# Side-chain choices for a minibinder against a Pseudomonas ATPase

## The target and its site

The target was an ATPase from Pseudomonas, and the sequence used may represent one domain of the protein. Its site was a surface of helices and strands, with exposed hydrophobic side chains among polar and charged ones. The binder was a miniprotein of 68 residues.

Target sequence: MPAKIQVSEAYCLELGEVVSITDARRAYFSQPEPRARFTFQCSYADCMALSKRPTITAVNYASLPQDTYRAAHFRDPGVGHAPGCHWQDEEPAVSDQDPGGEAAHKDREAKRKLHDFIDEFDPTAVKPKDGDGVSGNAGSKSADGRGKGSSGVAKGSSFSTRNRTSSFERLVEYYRNAHKDLPSTEFFGLQLKVTGEGEMPLISYFPSISKAAPDSPSRVIHGGARLEPRKGSGFMFWFIDRVDGKGVYLKVTKQEMDAYRFRGFFNDILAEDDADYFRVFGLGRLVLSETKKSYRLEIEDLNRLTIFAVKKKQFA

Starting binder sequence: MKKVYLEKDGLVASAKIFRNDKNEVVVVLDLYYKGQFQFHLNQFPVDSQKGGEEFIFAVFDIELDKLQ

Every structure here was computed, and every statement about binding was drawn from those models without any measurement.

In the starting design, the binder's fourth strand laid F39, L41 and F44 across target residues S184, T185, F188 and G189, while its P45 rested against target A103. The binder's helix brought F55, A58, V59 and I62 to a hydrophobic patch made of target F188, P201 and I203. From the same helix, D61 formed a salt bridge with target K211, and E63 and K66 hydrogen-bonded to target S184. Each later design added one mutation to the best design so far and was compared with it.

## The binder's helix and loop

The first mutation, F57E, replaced a phenylalanine on the binder's helix that lay against target K211. Predicted affinity was much higher, and this became the best design so far. E57 formed a salt bridge with the same lysine. An aromatic ring can rest along a lysine side chain, but a carboxylate also complements its positive charge, which probably explained the gain.

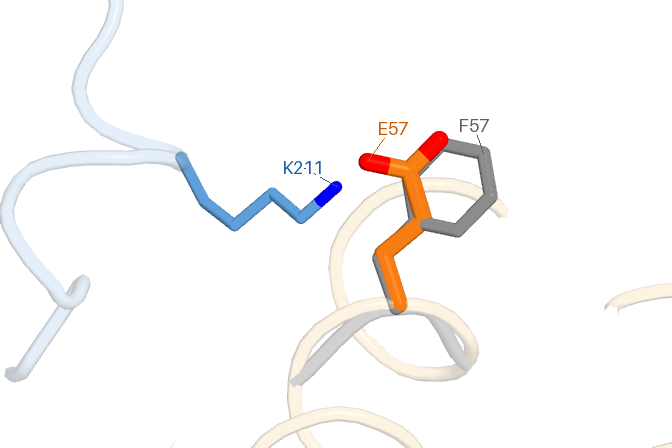
Binder mutation F57E beside target K211, with the old side chain in gray, the new one in orange and the target residue in blue. Each close-up shows one of several predicted models, with close polar atoms joined by dashes; some don't hold up in repeat predictions, and the text doesn't count them.

With E57 retained, D47Q changed a binder loop aspartate that had no consistent contact with the target. The mutation was predicted to be advantageous, so the best design so far now carried both E57 and Q47. The glutamine hydrogen-bonded to the backbone of target E197 and E199 and lay against E199 and M200, although binder I62 lost its contact with target H179. A longer, neutral side chain able to donate hydrogen bonds plausibly suited this acidic stretch better than another negative charge.

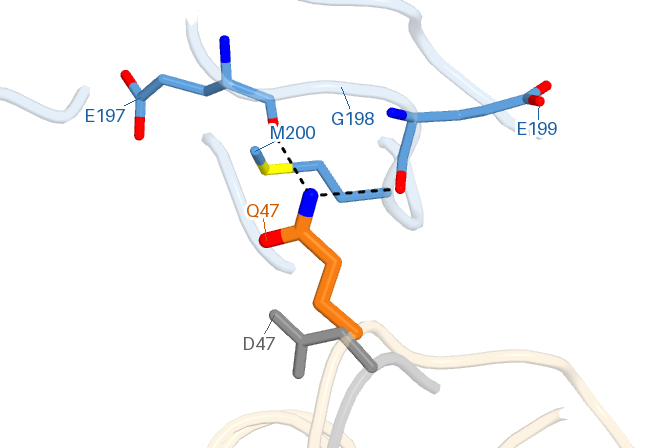
D47Q in the binder's loop, shown with target E197, G198, E199 and M200.

Q47L exchanged that glutamine, with its hydrogen bonds to the backbone of target E197 and E199, for a leucine of similar size. Predicted binding was sharply reduced, and Q47 stayed. Leucine touched only target M200 and had no side-chain donor for the backbone. Since the drop exceeded the earlier gain over aspartate, placing a hydrophobic group beside this polar stretch may have carried an additional cost.

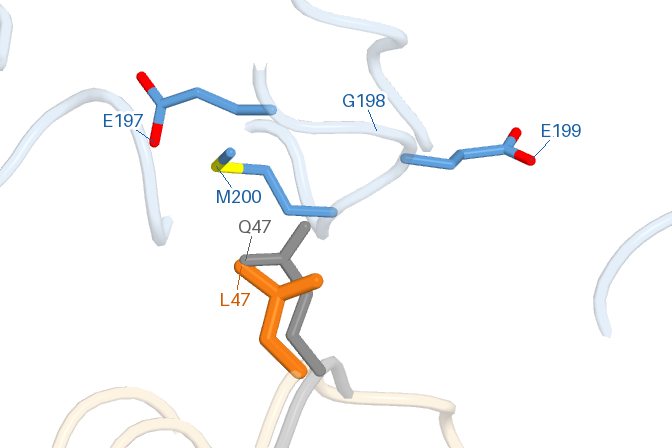
Binder mutation Q47L alongside the target segment from E197 to M200.

## The helix face toward target F188 and I203

Binder F55 sat against target P201 and I203, and F55Y added a hydroxyl to its ring. This design was expected to be a much weaker binder and was set aside. It could not be placed reliably on the target, so its new contacts were unknown. One possibility was that the position required a close hydrophobic fit, with neither room nor a hydrogen-bond partner for the hydroxyl.

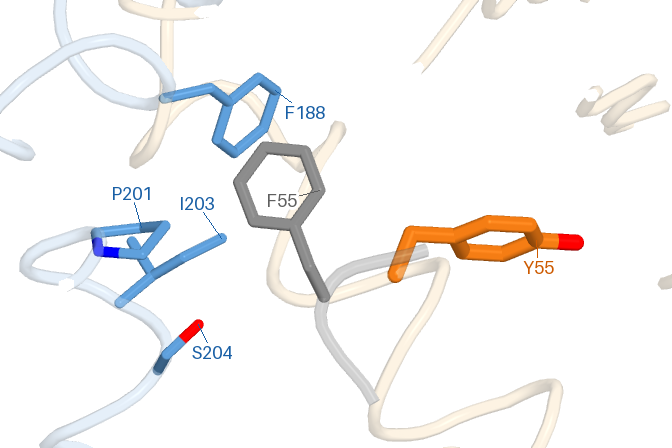
The F55Y variant superimposed on the earlier design's pose, with target F188, P201, I203 and S204.

One helical turn along, V59W put tryptophan in place of a valine that contacted target F188. Predicted affinity was far lower, and the valine was kept. The modelling did not settle on a dependable complex. Binder F39, L41, F44, I62 and E63 already gathered around F188, so a bulky indole may have overcrowded the area.

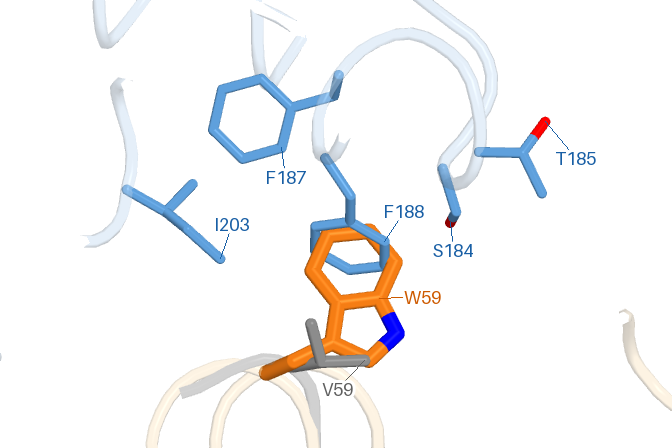
V59W overlaid on the earlier design's pose, near target S184, T185, F187, F188 and I203.

F55G removed the binder side chain that covered target P201 and I203. The mutation was predicted to be severely damaging and was not carried forward. No trustworthy binding arrangement emerged. Glycine would be expected both to leave the hydrophobic patch uncovered and to destabilize the helix, and this design could not separate those effects.

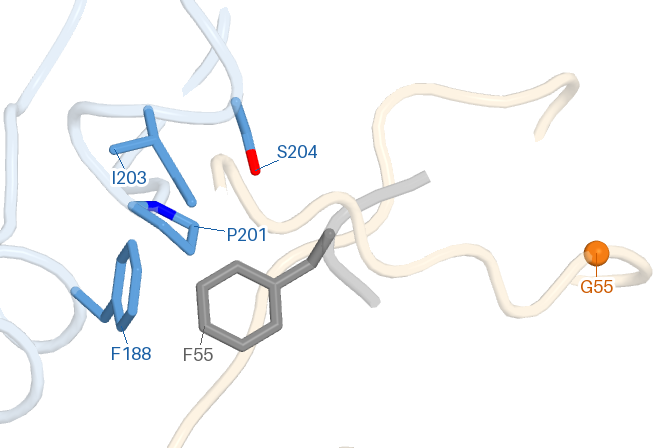
The F55G variant placed in the earlier design's pose, with target F188, P201, I203 and S204.

## Strand, loop and helix around target P201

On the binder's fourth strand, F44I substituted isoleucine for a ring that rested on target F188 and G189. Predicted binding was essentially unchanged, and the best design so far kept F44. Isoleucine only grazed target F188, G189, Q191 and P201. Elsewhere, binder V46 settled against target P201, while binder D61 lost its packing against target K211. These shifts may have balanced out, or the ring may have contributed less than its contacts suggested.

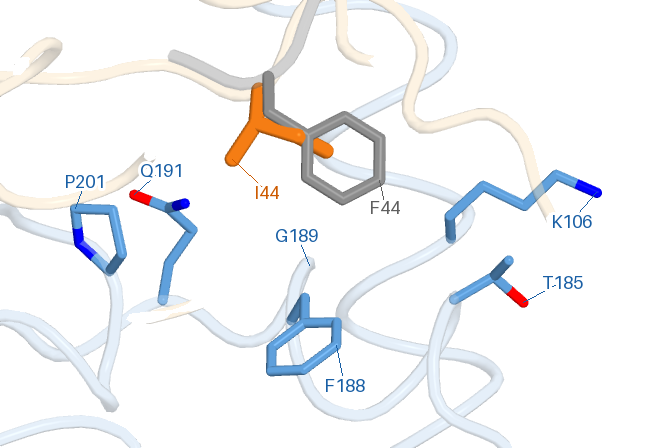
Binder mutation F44I among target K106, T185, F188, G189, Q191 and P201.

Q47H put histidine where the binder's glutamine had bonded to the backbone of target E197 and E199 and touched M200. Predicted affinity was lower, so glutamine remained. H47 kept the hydrogen bond and packing at E199 but lost the contacts with E197 and M200, and binder D61 gained a hydrogen bond to target S208. The rigid ring apparently reproduced only part of what the flexible amide had done.

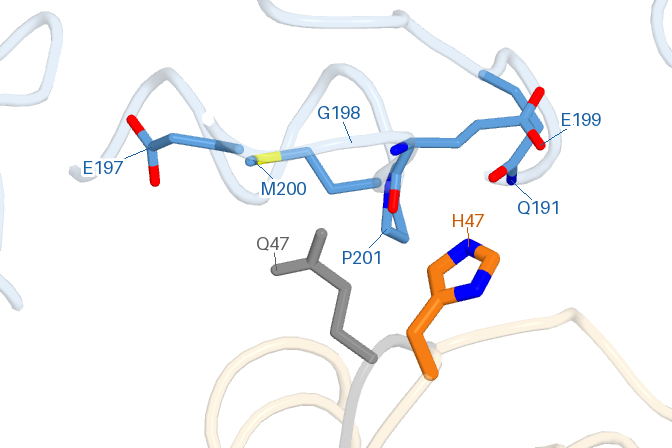
Binder mutation Q47H, drawn with target Q191 and the stretch from E197 to P201.

F55L placed a smaller, aliphatic side chain at the binder position facing target P201 and I203. Predicted binding was greatly reduced, and F55 was retained. As with tyrosine and glycine, the binder's placement was too uncertain for contacts to be read. Leucine is hydrophobic and favors helices, so these results together suggested a need for the particular size and shape of an unmodified phenyl ring.

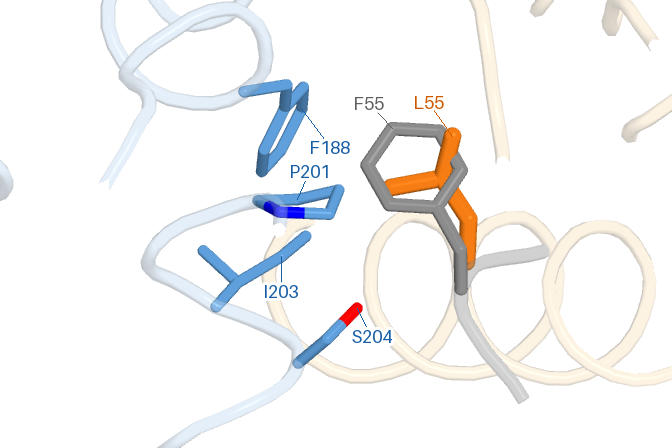
F55L on the binder's helix, with target F188, P201, I203 and S204.

Q47K introduced a positive charge in place of the binder glutamine that bonded to the backbone of acidic target residues E197 and E199. The design was expected to be a weaker binder and was not adopted. K47 hydrogen-bonded to the E197 backbone and touched M200, but it lost the contacts with E199 and formed no salt bridge. Matching the backbone appeared to matter more here than offering an opposite charge.

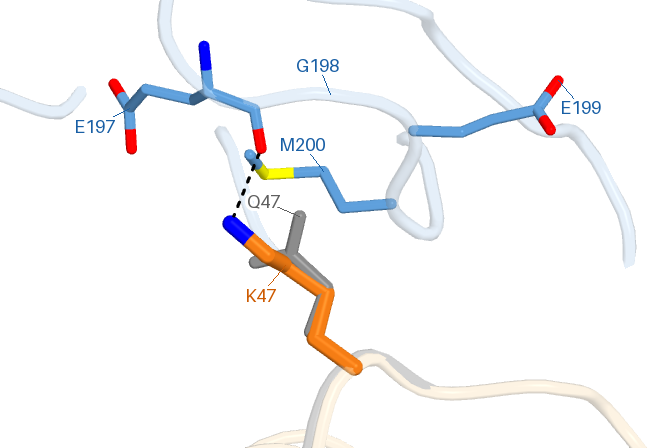
Binder mutation Q47K next to target E197, G198, E199 and M200.

The adjacent binder loop residue, V46, made only glancing contact with target P201, and V46R turned it into arginine. Predicted affinity was much lower, and valine stayed. R46 formed a salt bridge with target E199, but binder Q47 lost its hydrogen bonds to the E197 and E199 backbone, and binder P45 came away from target A103. The new ion pair seemed to come at the expense of a more valuable loop arrangement.

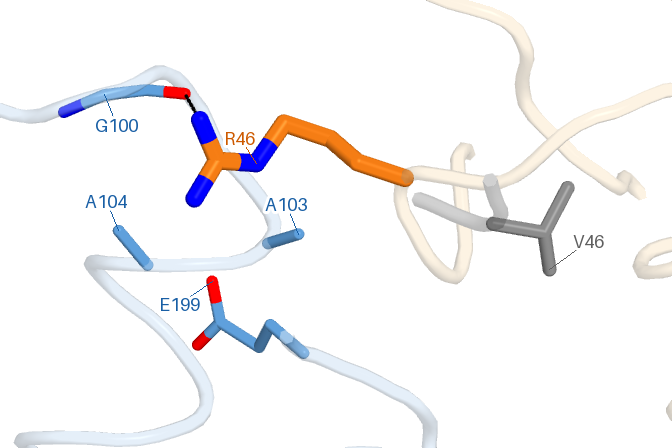
V46R with the old binder superimposed on the new pose, showing target G100, A103, A104 and E199.

## The helix and loop near target I203 and E199

In the best design so far, binder A58 just brushed target I203. A58I gave it a larger, branched side chain. The mutation was predicted to be highly damaging, and alanine was kept. There was no reliable complex to inspect. The alanine's light contact may have marked a tight space between helix and target, where additional bulk would push them apart.

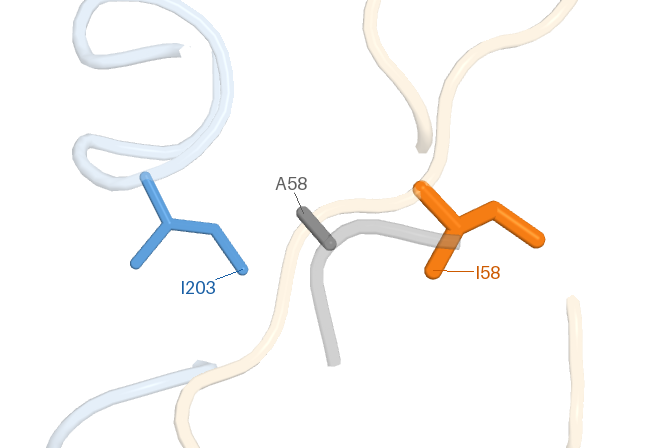
The A58I variant overlaid on the earlier design's pose, beside target I203.

A58Y replaced the same alanine, at the edge of target I203, with tyrosine. This design was also expected to be a far weaker binder and was dropped. Its position on the target was again unresolved. The similar outcomes for a branched aliphatic residue and an aromatic one pointed to size as the likely problem.

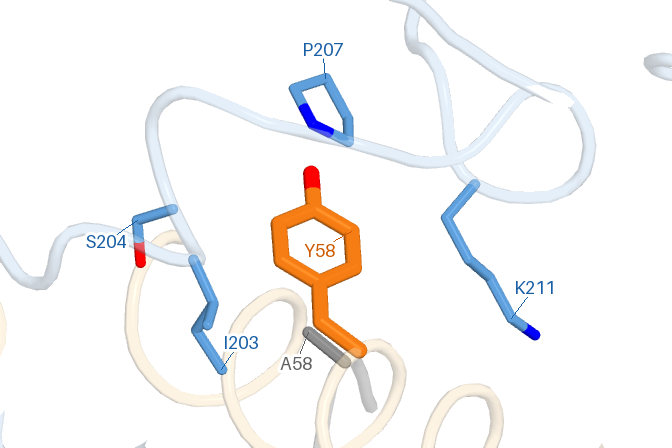
Binder mutation A58Y with target I203, S204, P207 and K211.

Back in the binder's loop, V46I added one carbon to the valine that skimmed target P201. Predicted binding was strongly reduced, leaving the best design so far as it was. I46 made fuller contact with P201, while binder Q47 stopped packing against target E199. As with arginine, the change may have disturbed the neighboring glutamine, although such modest contact changes did not explain the size of the loss.

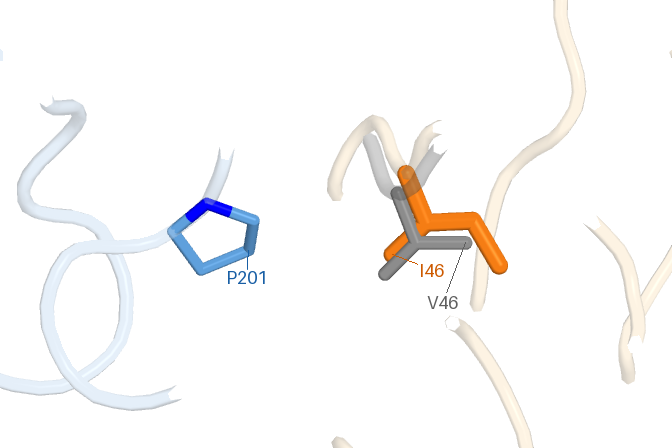
V46I in the binder's loop, beside target P201.

Q47W substituted tryptophan for the binder glutamine that lay along target E199 and M200 and bonded to the nearby backbone. Predicted affinity was far lower, and Q47 was again retained. The variant had no well-defined place on the target. An indole can donate a hydrogen bond, but it was probably too large and rigid to approach the backbone as glutamine did.

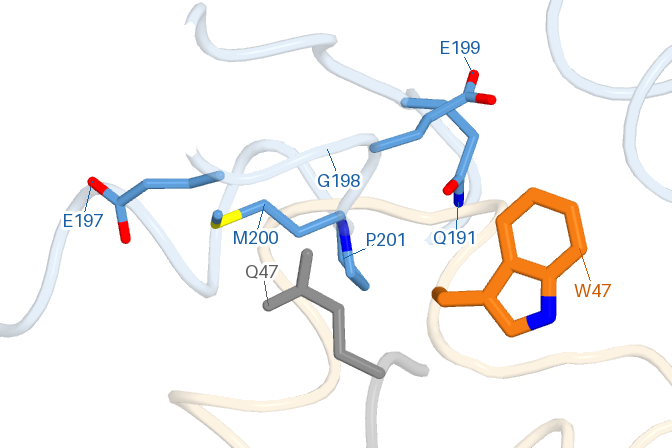
Q47W superimposed on the earlier design's pose, with target Q191 and residues E197 through P201.

## The strand facing target T185

Binder L41 lay against target T185 and F188, and L41F enlarged it to an aromatic ring. The mutation was predicted to be damaging, so leucine stayed. F41 kept those contacts and also reached target G189, while binder F44 shifted from target F188 to P201. The ring may have crowded its neighbors, though the tolerance of F44I suggested that loosening F44 from F188 was not the whole explanation.

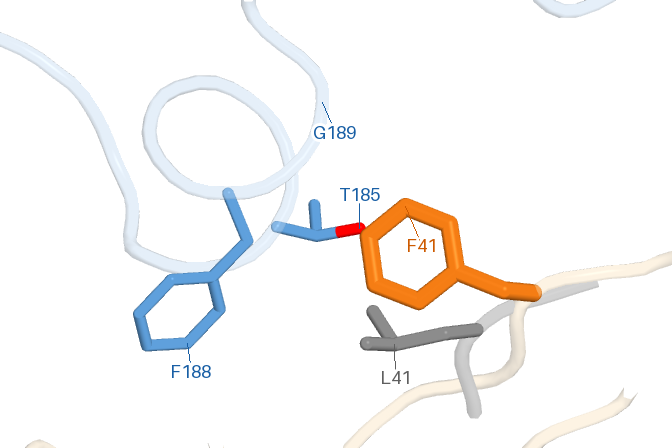
L41F on the binder's strand, with target T185, F188 and G189.

On the same strand, H40R replaced a histidine that scarcely reached target T185. It was predicted to be tolerated, with no clear gain, and the best design so far kept H40. Arginine made similarly marginal contact with T185. Side chains alternate sides along a strand, so with F39 and L41 facing the target, position 40 probably pointed largely away.

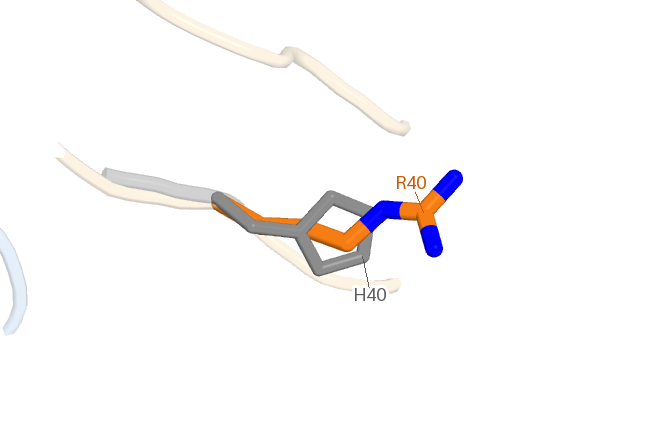
Binder mutation H40R, with no target residue near enough to be drawn.

## The interface as a whole

The best design overall carried F57E and D47Q. Its predicted affinity was much higher than that of the starting design, and its interface was modelled with confidence.

Final binder sequence: MKKVYLEKDGLVASAKIFRNDKNEVVVVLDLYYKGQFQFHLNQFPVQSQKGGEEFIEAVFDIELDKLQ

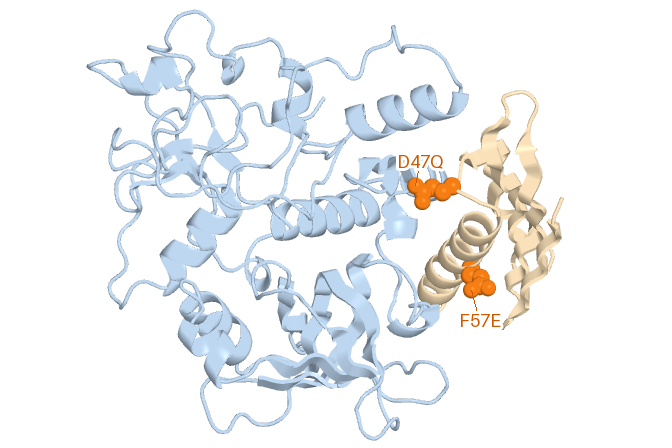
The whole final complex, with the target in pale blue, the binder in pale orange and the mutated side chains E57 and Q47 as orange spheres.

The predictions favored a closely fitted hydrophobic center over target F188, P201 and I203, supplied by binder F39, L41, F44, F55, V59 and I62. Among the residues tried, they preferred phenylalanine at binder position 55, alanine at 58, valine at 59 and leucine at 41. Position 44 accepted isoleucine, and the peripheral position 40 accepted arginine. Binder F39, P45, D61, I62, E63 and K66 all contacted the target but were never varied, so their preferences remained unknown.

Around that center, the models favored glutamate at binder position 57, joining D61 opposite target K211, and glutamine at 47 to bond with the backbone of target E197 and E199, with valine beside it at 46. They argued against replacing F55, adding bulk at binder positions 41, 46, 58 or 59, and gaining a new contact at the cost of those made by Q47.